The binder covers a mostly helical face of a YCII-related domain-containing protein from Actinomycetes. Small aliphatic side chains, a phenylalanine and a leucine form a hydrophobic patch there, bordered by a tryptophan on a strand and ringed by arginines and acidic residues. The binder is a nanobody, numbered sequentially along its chain. All structures and effects on binding described here come from computation, and none has been measured.

Target sequence: MTARFAYFYLMGADTARIRSSARAHAEHWRTLALADYLGGPFGDRSGGLITFRADDVRDAERMVASDPFFLEGLLDSWTLKEWAVDGAPG

Starting nanobody: QVKLEESGGGSVQTGGSLRLTCAASGRTDSIYAMGWFRQAPGKEREFVSGIFLHTGATGYADSVKGRFTISRDNAKNTVDLQMNSLKPEDTAIYYCAAMPKFSNFRRPENMDYWGQGTQVTVSS

In silico complex, binder last:
Amino acid sequence: MTARFAYFYLMGADTARIRSSARAHAEHWRTLALADYLGGPFGDRSGGLITFRADDVRDAERMVASDPFFLEGLLDSWTLKEWAVDGAPG
Amino acid sequence: QVKLEESGGGSVQTGGSLRLTCAASGRTDSIYAMGWFRQAPGKEREFVSGIFLHTGATGYADSVKGRFTISRDNAKNTVDLQMNSLKPEDTAIYYCAAMPKFSNFRRPENMDYWGQGTQVTVSS
Repeated sequence: MTARFAYFYLMGADTARIRSSARAHAEHWRTLALADYLGGPFGDRSGGLITFRADDVRDAERMVASDPFFLEGLLDSWTLKEWAVDGAPG
Repeated sequence: QVKLEESGGGSVQTGGSLRLTCAASGRTDSIYAMGWFRQAPGKEREFVSGIFLHTGATGYADSVKGRFTISRDNAKNTVDLQMNSLKPEDTAIYYCAAMPKFSNFRRPENMDYWGQGTQVTVSS
């Protein structure tokens, strides 16, 4: 049994480092091949939302901890929450 | 409670190397990340390097990338900082720190536990 998580983040001010790390950030999440994955930047590129299944909050935290944006301190803010989806999941 | 003890500081000439060790004791199973900060006279304490203990993911300050390497030994509850190609600008008191909550290890305010510090002096 896995749980659903939502990871919301806003980018900091260091646009040069953000730009140089963007490919590694996308590759990190792609290679994890997570179940029920939906993720991407906001339309205004101020940050992003990534949702996925993981075994528990510790597992989700390990995934975030290795994201280049998080690890390199490029975020202004971030939130990671278990998400109790109301409805009929697939 | 967690107690942190640094060792390995000392004096070296420019271009030299030192290896710092931080030993954690107490409730070490609660530590999420450990890292090193440093403070030179008249300056604010600054991030040097950090490591998430469960994943091994590391981060470095730009000023030390390529010269310093952080590593962990979870069996011994230690974190080492190998400092190569040392420069006079690396002269500082180096503090080990530990973070019991998942957060950004680059920020000193996220560190709940601190060592007493060990002096590193790099002479020209």

At the outset, the binder's Phe102 in CDR3 lies against target Glu61, Val64, Ala65, Phe70 and Trp78, while Phe52 in CDR2 covers target Ala65, Phe70 and Leu71. Polar contacts flank these rings. Each step edits the baseline, the best design so far, which is initially this starting nanobody.

The first step changes His54 to Asp and Ala57 to Phe in CDR2, and the predicted change in binding is a decrease. Position 54 trades a hydrogen bond to target Arg58 for a salt bridge with target Arg62. Phe57 keeps the contact with target Leu71 and adds Ser66, but the binder's Phe52 loses target Phe70. The added bulk may displace that neighboring ring.

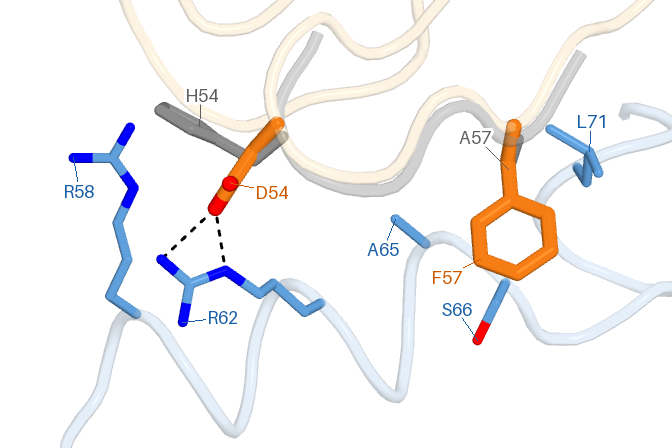
His54 to Asp and Ala57 to Phe near target Arg58, Arg62 and Leu71, with old side chains gray, new ones orange and target residues blue. Each close-up shows one of several predicted models, with close polar atoms joined by dashes; some don't hold up in repeat predictions, and the text doesn't count them.

With Phe102 to Leu and Phe105 to Ile in CDR3, computed binding comes out far weaker than for the baseline. The variant cannot be placed reliably on the target. Both edits keep hydrophobic character but remove a flat ring, one from the middle of the patch and one from target Leu71.

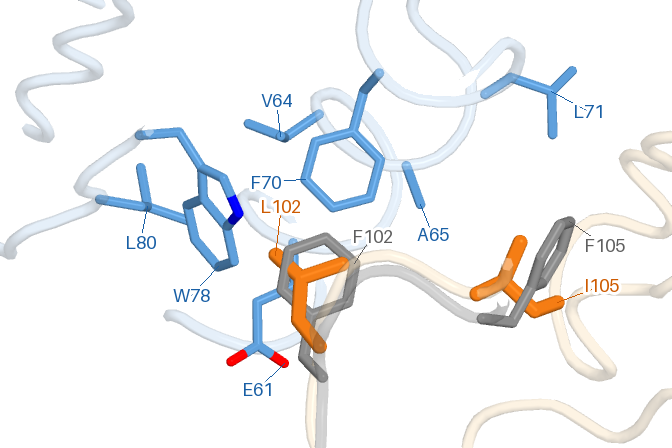
Phe102 to Leu and Phe105 to Ile beside target Val64, Phe70, Leu71 and Trp78.

Under Phe102 to Tyr and Phe105 to Leu, predicted affinity falls sharply, again without a dependable binding geometry. Tyrosine keeps the ring at 102 but adds a hydroxyl, which may be hard to accommodate in largely nonpolar surroundings. The smaller side chain at 105 could also contribute.

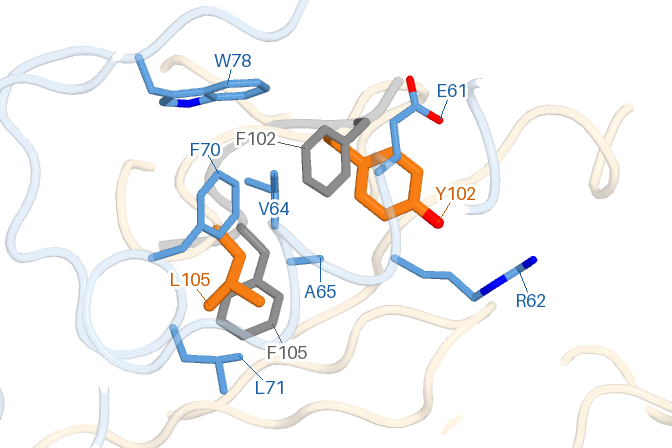
Phe102 to Tyr and Phe105 to Leu beside target Glu61, Phe70, Leu71 and Trp78.

Changing Tyr32 to Phe in CDR1 and Ser103 to Lys in CDR3 gives a predicted loss of affinity. Tyr32 rests against target Arg58 and Glu61, hydrogen bonding to the latter, and phenylalanine lacks its hydroxyl. Lysine brings length and charge where serine only grazes target Phe70 and Trp78. The variant's placement is too uncertain to tell which matters.

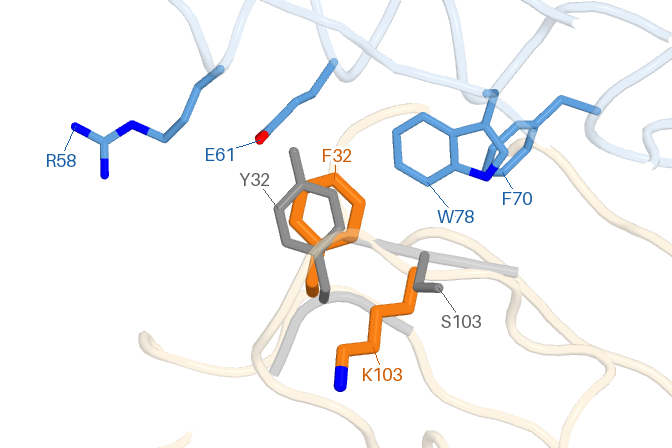
Tyr32 to Phe and Ser103 to Lys near target Arg58, Glu61, Phe70 and Trp78.

Applied together, Phe102 to Tyr and Arg106 to Gly are predicted to be highly detrimental. In the baseline, CDR3's Arg106 forms a salt bridge with target Glu72 and a hydrogen bond to the backbone of target Leu71. Glycine removes that side chain while the hydroxyl reappears at 102, and no trustworthy complex emerges.

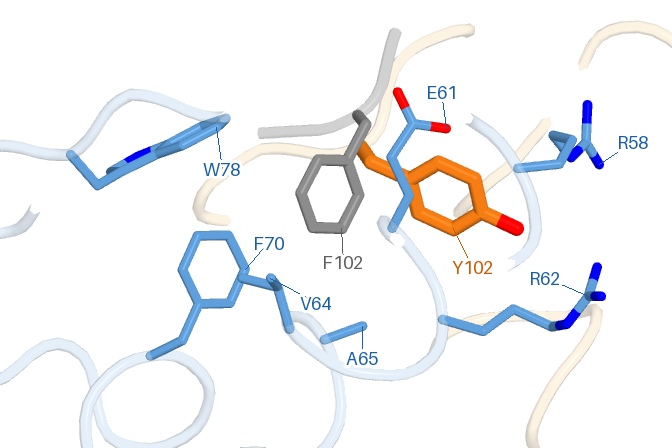
Phe102 to Tyr, overlaid on the baseline pose among target Glu61, Val64, Phe70 and Trp78.

With Phe52 to Ile and Thr58 to Met in CDR2, the modelled binder appears to fall far short of the baseline. Its position on the target is unresolved. Branched isoleucine may fail to cover target Ala65, Phe70 and Leu71 as the ring does, and methionine lengthens a residue that only skims Leu71.

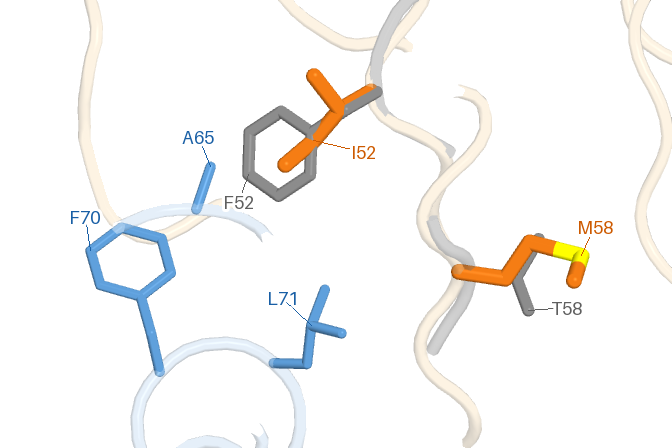
Phe52 to Ile and Thr58 to Met near target Ala65, Phe70 and Leu71.

For Phe52 to Tyr and Phe102 to Leu, the computed effect is a decrease in binding. Both new side chains keep their predecessors' partners, and the binder's His54 even gains contact with target Arg62. The contacts do not explain the loss, though touching the same residues need not mean fitting them equally well.

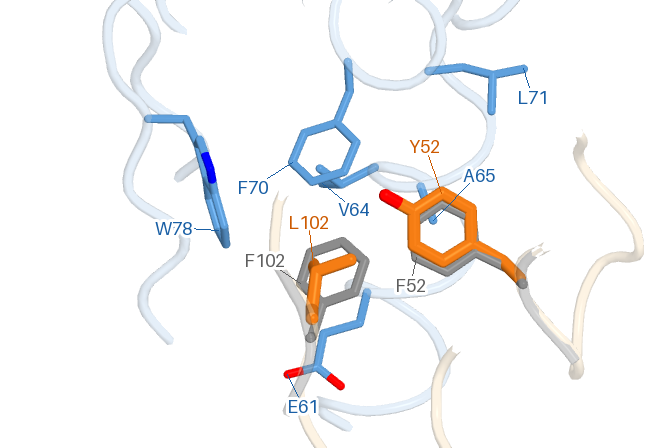
Phe52 to Tyr and Phe102 to Leu against target Ala65, Phe70, Leu71 and Trp78.

With Tyr32 to Lys and Phe52 to Leu, predicted binding is much weaker than the baseline's, and no arrangement is convincing. Lysine could pair with target Glu61, but would also approach the positive Arg58. Leucine, like isoleucine earlier, takes away the aromatic face at 52.

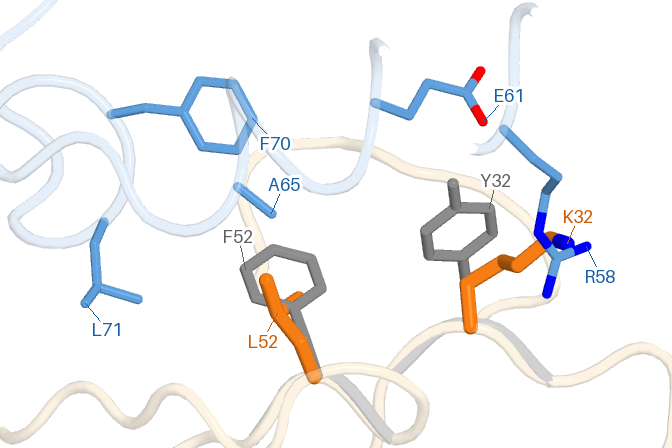
Tyr32 to Lys and Phe52 to Leu, overlaid on the baseline pose near target Arg58, Glu61 and Phe70.

Under His54 to Asp and Arg106 to His, predicted affinity moves upward. Asp54 now forms salt bridges with target Arg58 and Arg62. His106 gives up the salt bridge to target Glu72, but lies along Leu71, Glu72 and Gly73 and hydrogen bonds to the backbones of Leu71 and Gly73. It also removes a positive charge near target Arg17. Elsewhere, the binder's Asp62 meets target Arg17, and its Arg107 bonds to the backbone of target Asp76. Better charge matching at both edges may explain the gain, and both edits enter the baseline.

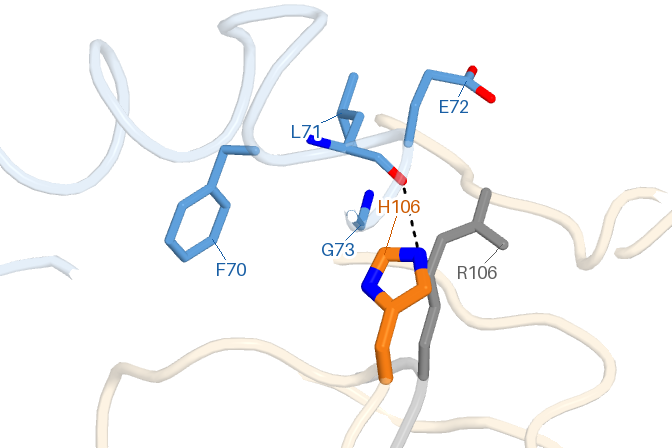
Arg106 to His beside target Phe70, Leu71, Glu72 and Gly73.

The variant with Gly59 to Leu in CDR2 and Ser103 to Thr shows a large predicted loss. Both edits enlarge small residues at the fringe, near target Leu71 and near target Phe70 and Trp78 respectively. Crowding is plausible, but there is no reliable complex to confirm it.

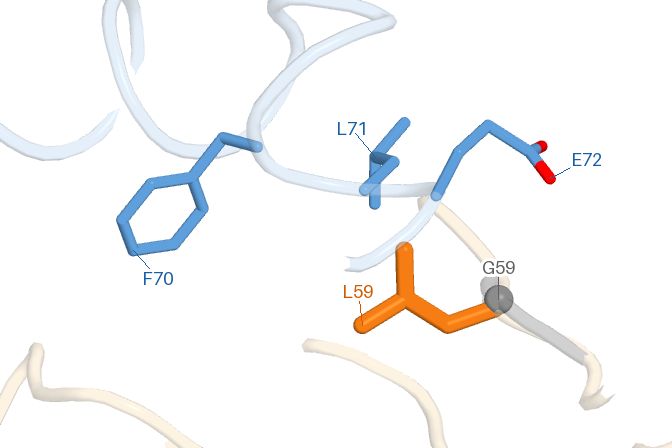
Gly59 to Leu, overlaid on the baseline pose near target Phe70, Leu71 and Glu72.

Thr55 to Pro in CDR2 and Asn104 to Ser in CDR3 are together predicted to benefit binding. Proline keeps threonine's contact with target Arg62 and may stiffen the loop, where Ala57 now reaches target Ser66. Ser104 still brushes target Phe70 but withdraws from Gly73 and Trp78. The gain comes despite the binder's Tyr32 losing target Glu61 and its Asp62 nearing the like-charged target Glu72. Both edits are carried forward.

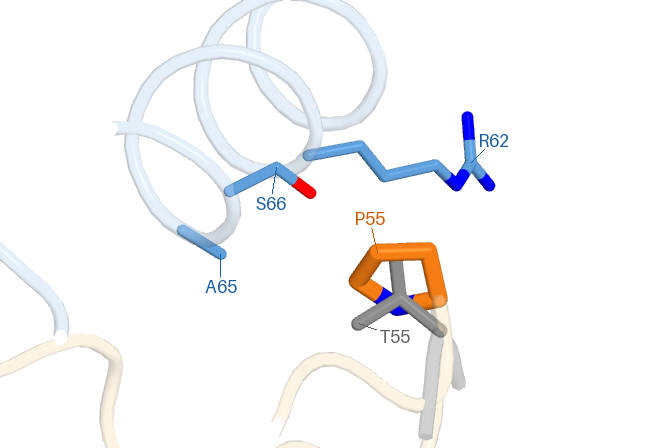
Thr55 to Pro near target Arg62, Ala65 and Ser66.

With Phe52 to Tyr and Asp54 to Arg in place, the binder is expected to underperform the baseline. Tyr52 keeps the same partners, but Arg54 loses the salt bridges to target Arg58 and Arg62, as suits a charge reversal. The binder's Ala57 also leaves target Ser66. Tyr32 recovers its bond to target Glu61, apparently without compensating.

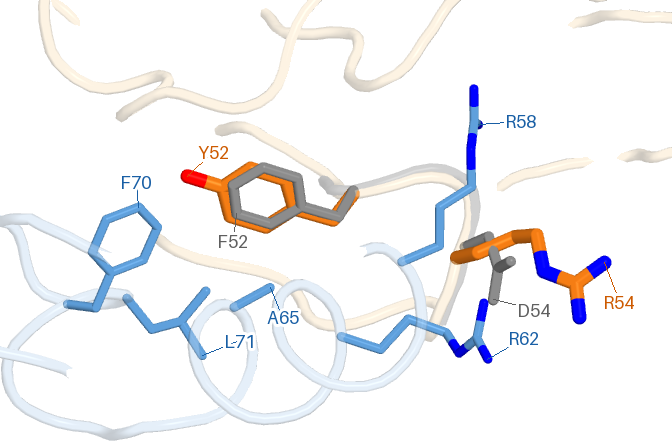
Phe52 to Tyr and Asp54 to Arg near target Arg58, Arg62, Phe70 and Leu71.

For Lys101 to Arg and Ser104 to Asn in CDR3, the predicted change in binding is essentially none. Neither residue at 101 steadily touches the target, and Asn104 adds only glancing contacts with target Gly73, Leu75 and Trp78. Restoring asparagine at no evident cost suggests that Pro55 mattered more in the earlier gain. The baseline stays.

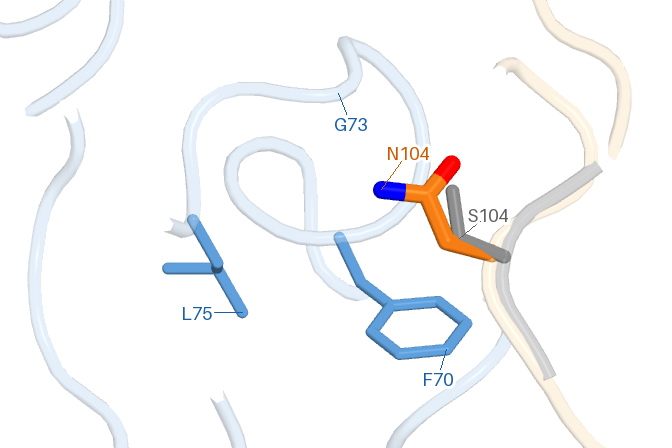
Ser104 to Asn beside target Phe70, Gly73 and Leu75.

With Phe102 to His and Ser103 to Tyr, computed binding comes out far below the baseline, and the placement becomes unreliable. Histidine puts a smaller, polar ring on the hydrophobic patch, while tyrosine adds considerable bulk near target Phe70 and Trp78. Either could unseat CDR3.

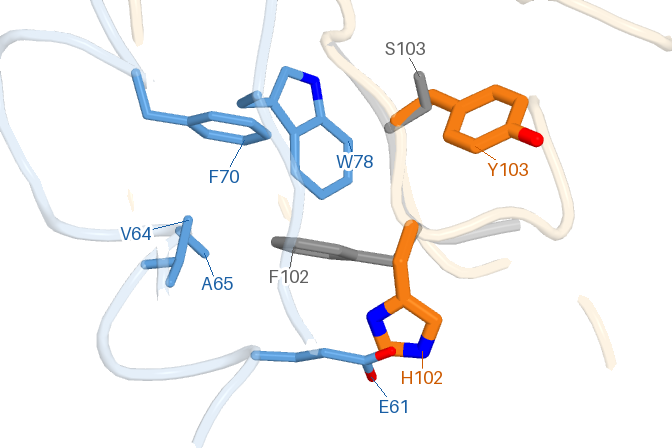
Phe102 to His and Ser103 to Tyr, overlaid on the baseline pose near target Val64, Phe70 and Trp78.

Under Thr58 to Ala and Phe105 to Ile, modelled affinity rises. Ala58 skims target Leu71 as threonine did, and Ile105 touches it more lightly than phenylalanine. The benefit may be indirect: the binder's Tyr32 regains target Glu61, its Asp62 moves clear of target Glu72, and His106 trades its packing against Leu71 for a hydrogen bond to the Glu72 backbone. Both edits join the baseline. Since Ile105 is tolerated here, its earlier poor showing more likely reflects the accompanying Leu102.

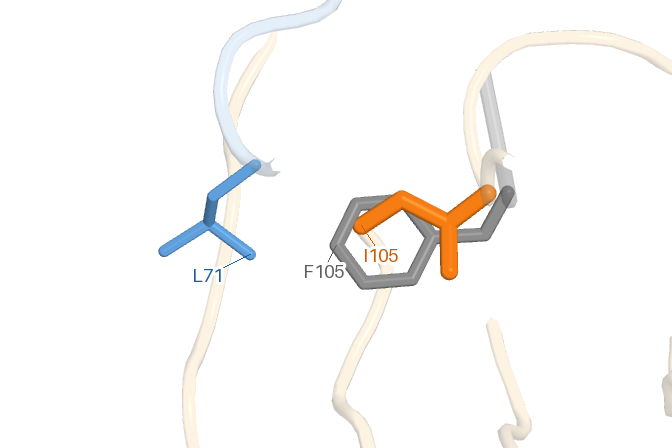
Phe105 to Ile beside target Leu71.

Asp54 to Glu with Ser103 to Leu brings a predicted loss of affinity. In this baseline, Asp54's salt bridge is with target Arg62 alone. Glutamate still touches that arginine but loses the bridge, suggesting that reach matters as well as charge. Leu103 gains no firmer hold on target Phe70 or Trp78.

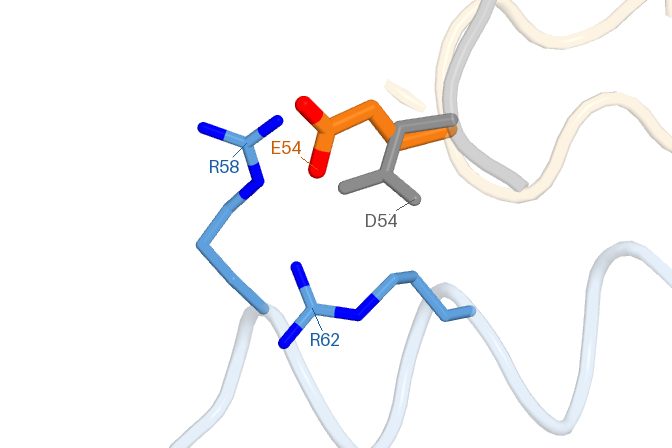
Asp54 to Glu near target Arg58 and Arg62.

Applied to this binder, Pro55 to His and Ile105 to Leu are predicted to harm binding. His55 still meets target Arg62, and Leu105 still grazes target Leu71, so the contacts offer no explanation. Losing proline's restraint on the loop is one possibility.

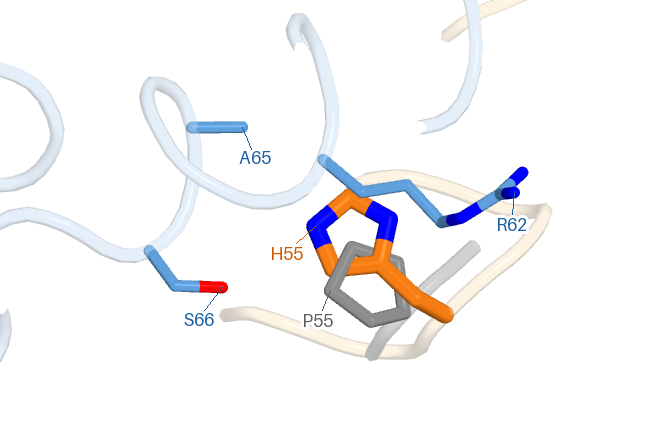
Pro55 to His near target Arg62, Ala65 and Ser66.

With Gly59 to Glu and Ser103 to Thr in place, the modelled binder appears to trail the baseline. Glu59 presses against target Leu71 and Glu72, probably at the price of repulsion from the latter, and the binder's Asp62 loses its packing against target Arg17. Thr103 keeps serine's faint contacts.

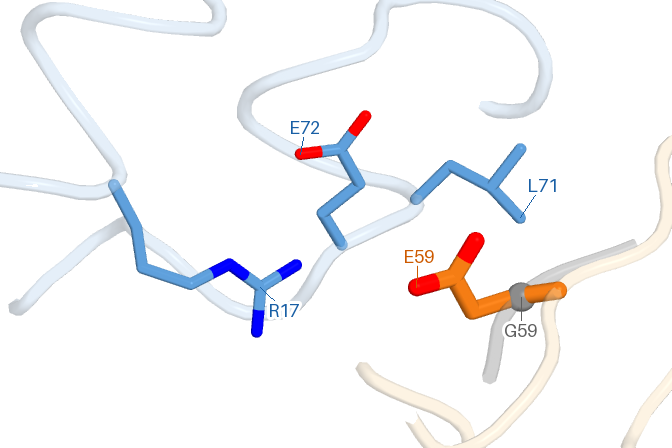
Gly59 to Glu near target Arg17, Leu71 and Glu72.

For Phe102 to Gly and Arg107 to Ser in CDR3, the predicted change is a steep decrease, with no credible complex. Glycine strips away the ring that spans the patch, and serine is probably too short to keep arginine's bond to the backbone of target Asp76.

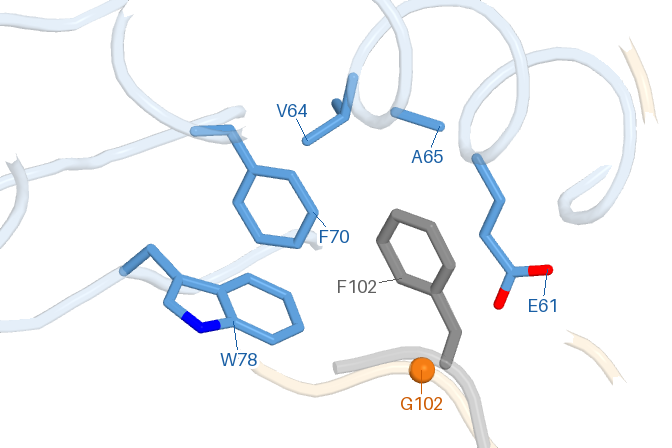
Phe102 to Gly, overlaid on the baseline pose among target Glu61, Val64, Ala65, Phe70 and Trp78.

The best design overall carries His54 to Asp, Thr55 to Pro, Thr58 to Ala, Asn104 to Ser, Phe105 to Ile and Arg106 to His. It is predicted to bind far better than the starting nanobody, with a confidently modelled interface.

Final nanobody: QVKLEESGGGSVQTGGSLRLTCAASGRTDSIYAMGWFRQAPGKEREFVSGIFLDPGAAGYADSVKGRFTISRDNAKNTVDLQMNSLKPEDTAIYYCAAMPKFSSIHRPENMDYWGQGTQVTVSS

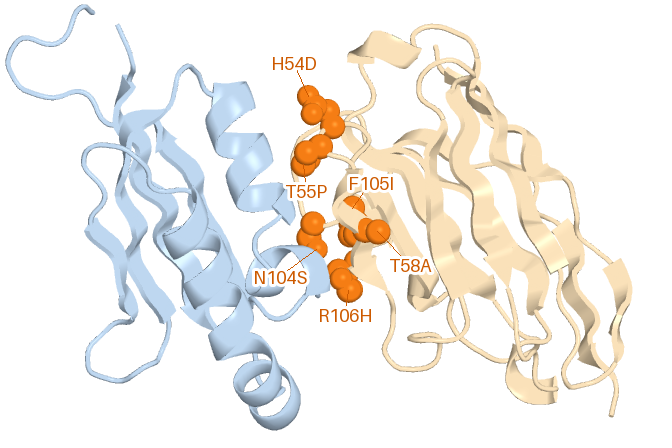
The final complex, with the target pale blue, the binder pale orange and side chains that differ from the start as orange spheres.

Because edits came in pairs, individual preferences remain inferences. The predictions favor phenylalanine at binder positions 52 and 102, covering the patch formed by target Val64, Ala65, Phe70, Leu71 and Trp78. Every variant replacing either ring fares worse, even with tyrosine.

Around that core, they favor a short acid at binder position 54 facing target Arg62, proline at 55, and histidine at 106 bonding to the target backbone from Leu71 to Gly73. The binder's Tyr32 supplies a hydrogen bond to target Glu61, Arg107 reaches the backbone of target Asp76, and framework Asp62 forms a salt bridge with target Arg17.

At the fringe, the predictions favor small residues at binder positions 57, 58, 59 and 103, accept isoleucine at 105, and show little preference at 101 and 104. They argue against added bulk beside the two phenylalanines, positive charge facing target Arg58 and Arg62, and an acid pressed against target Glu72.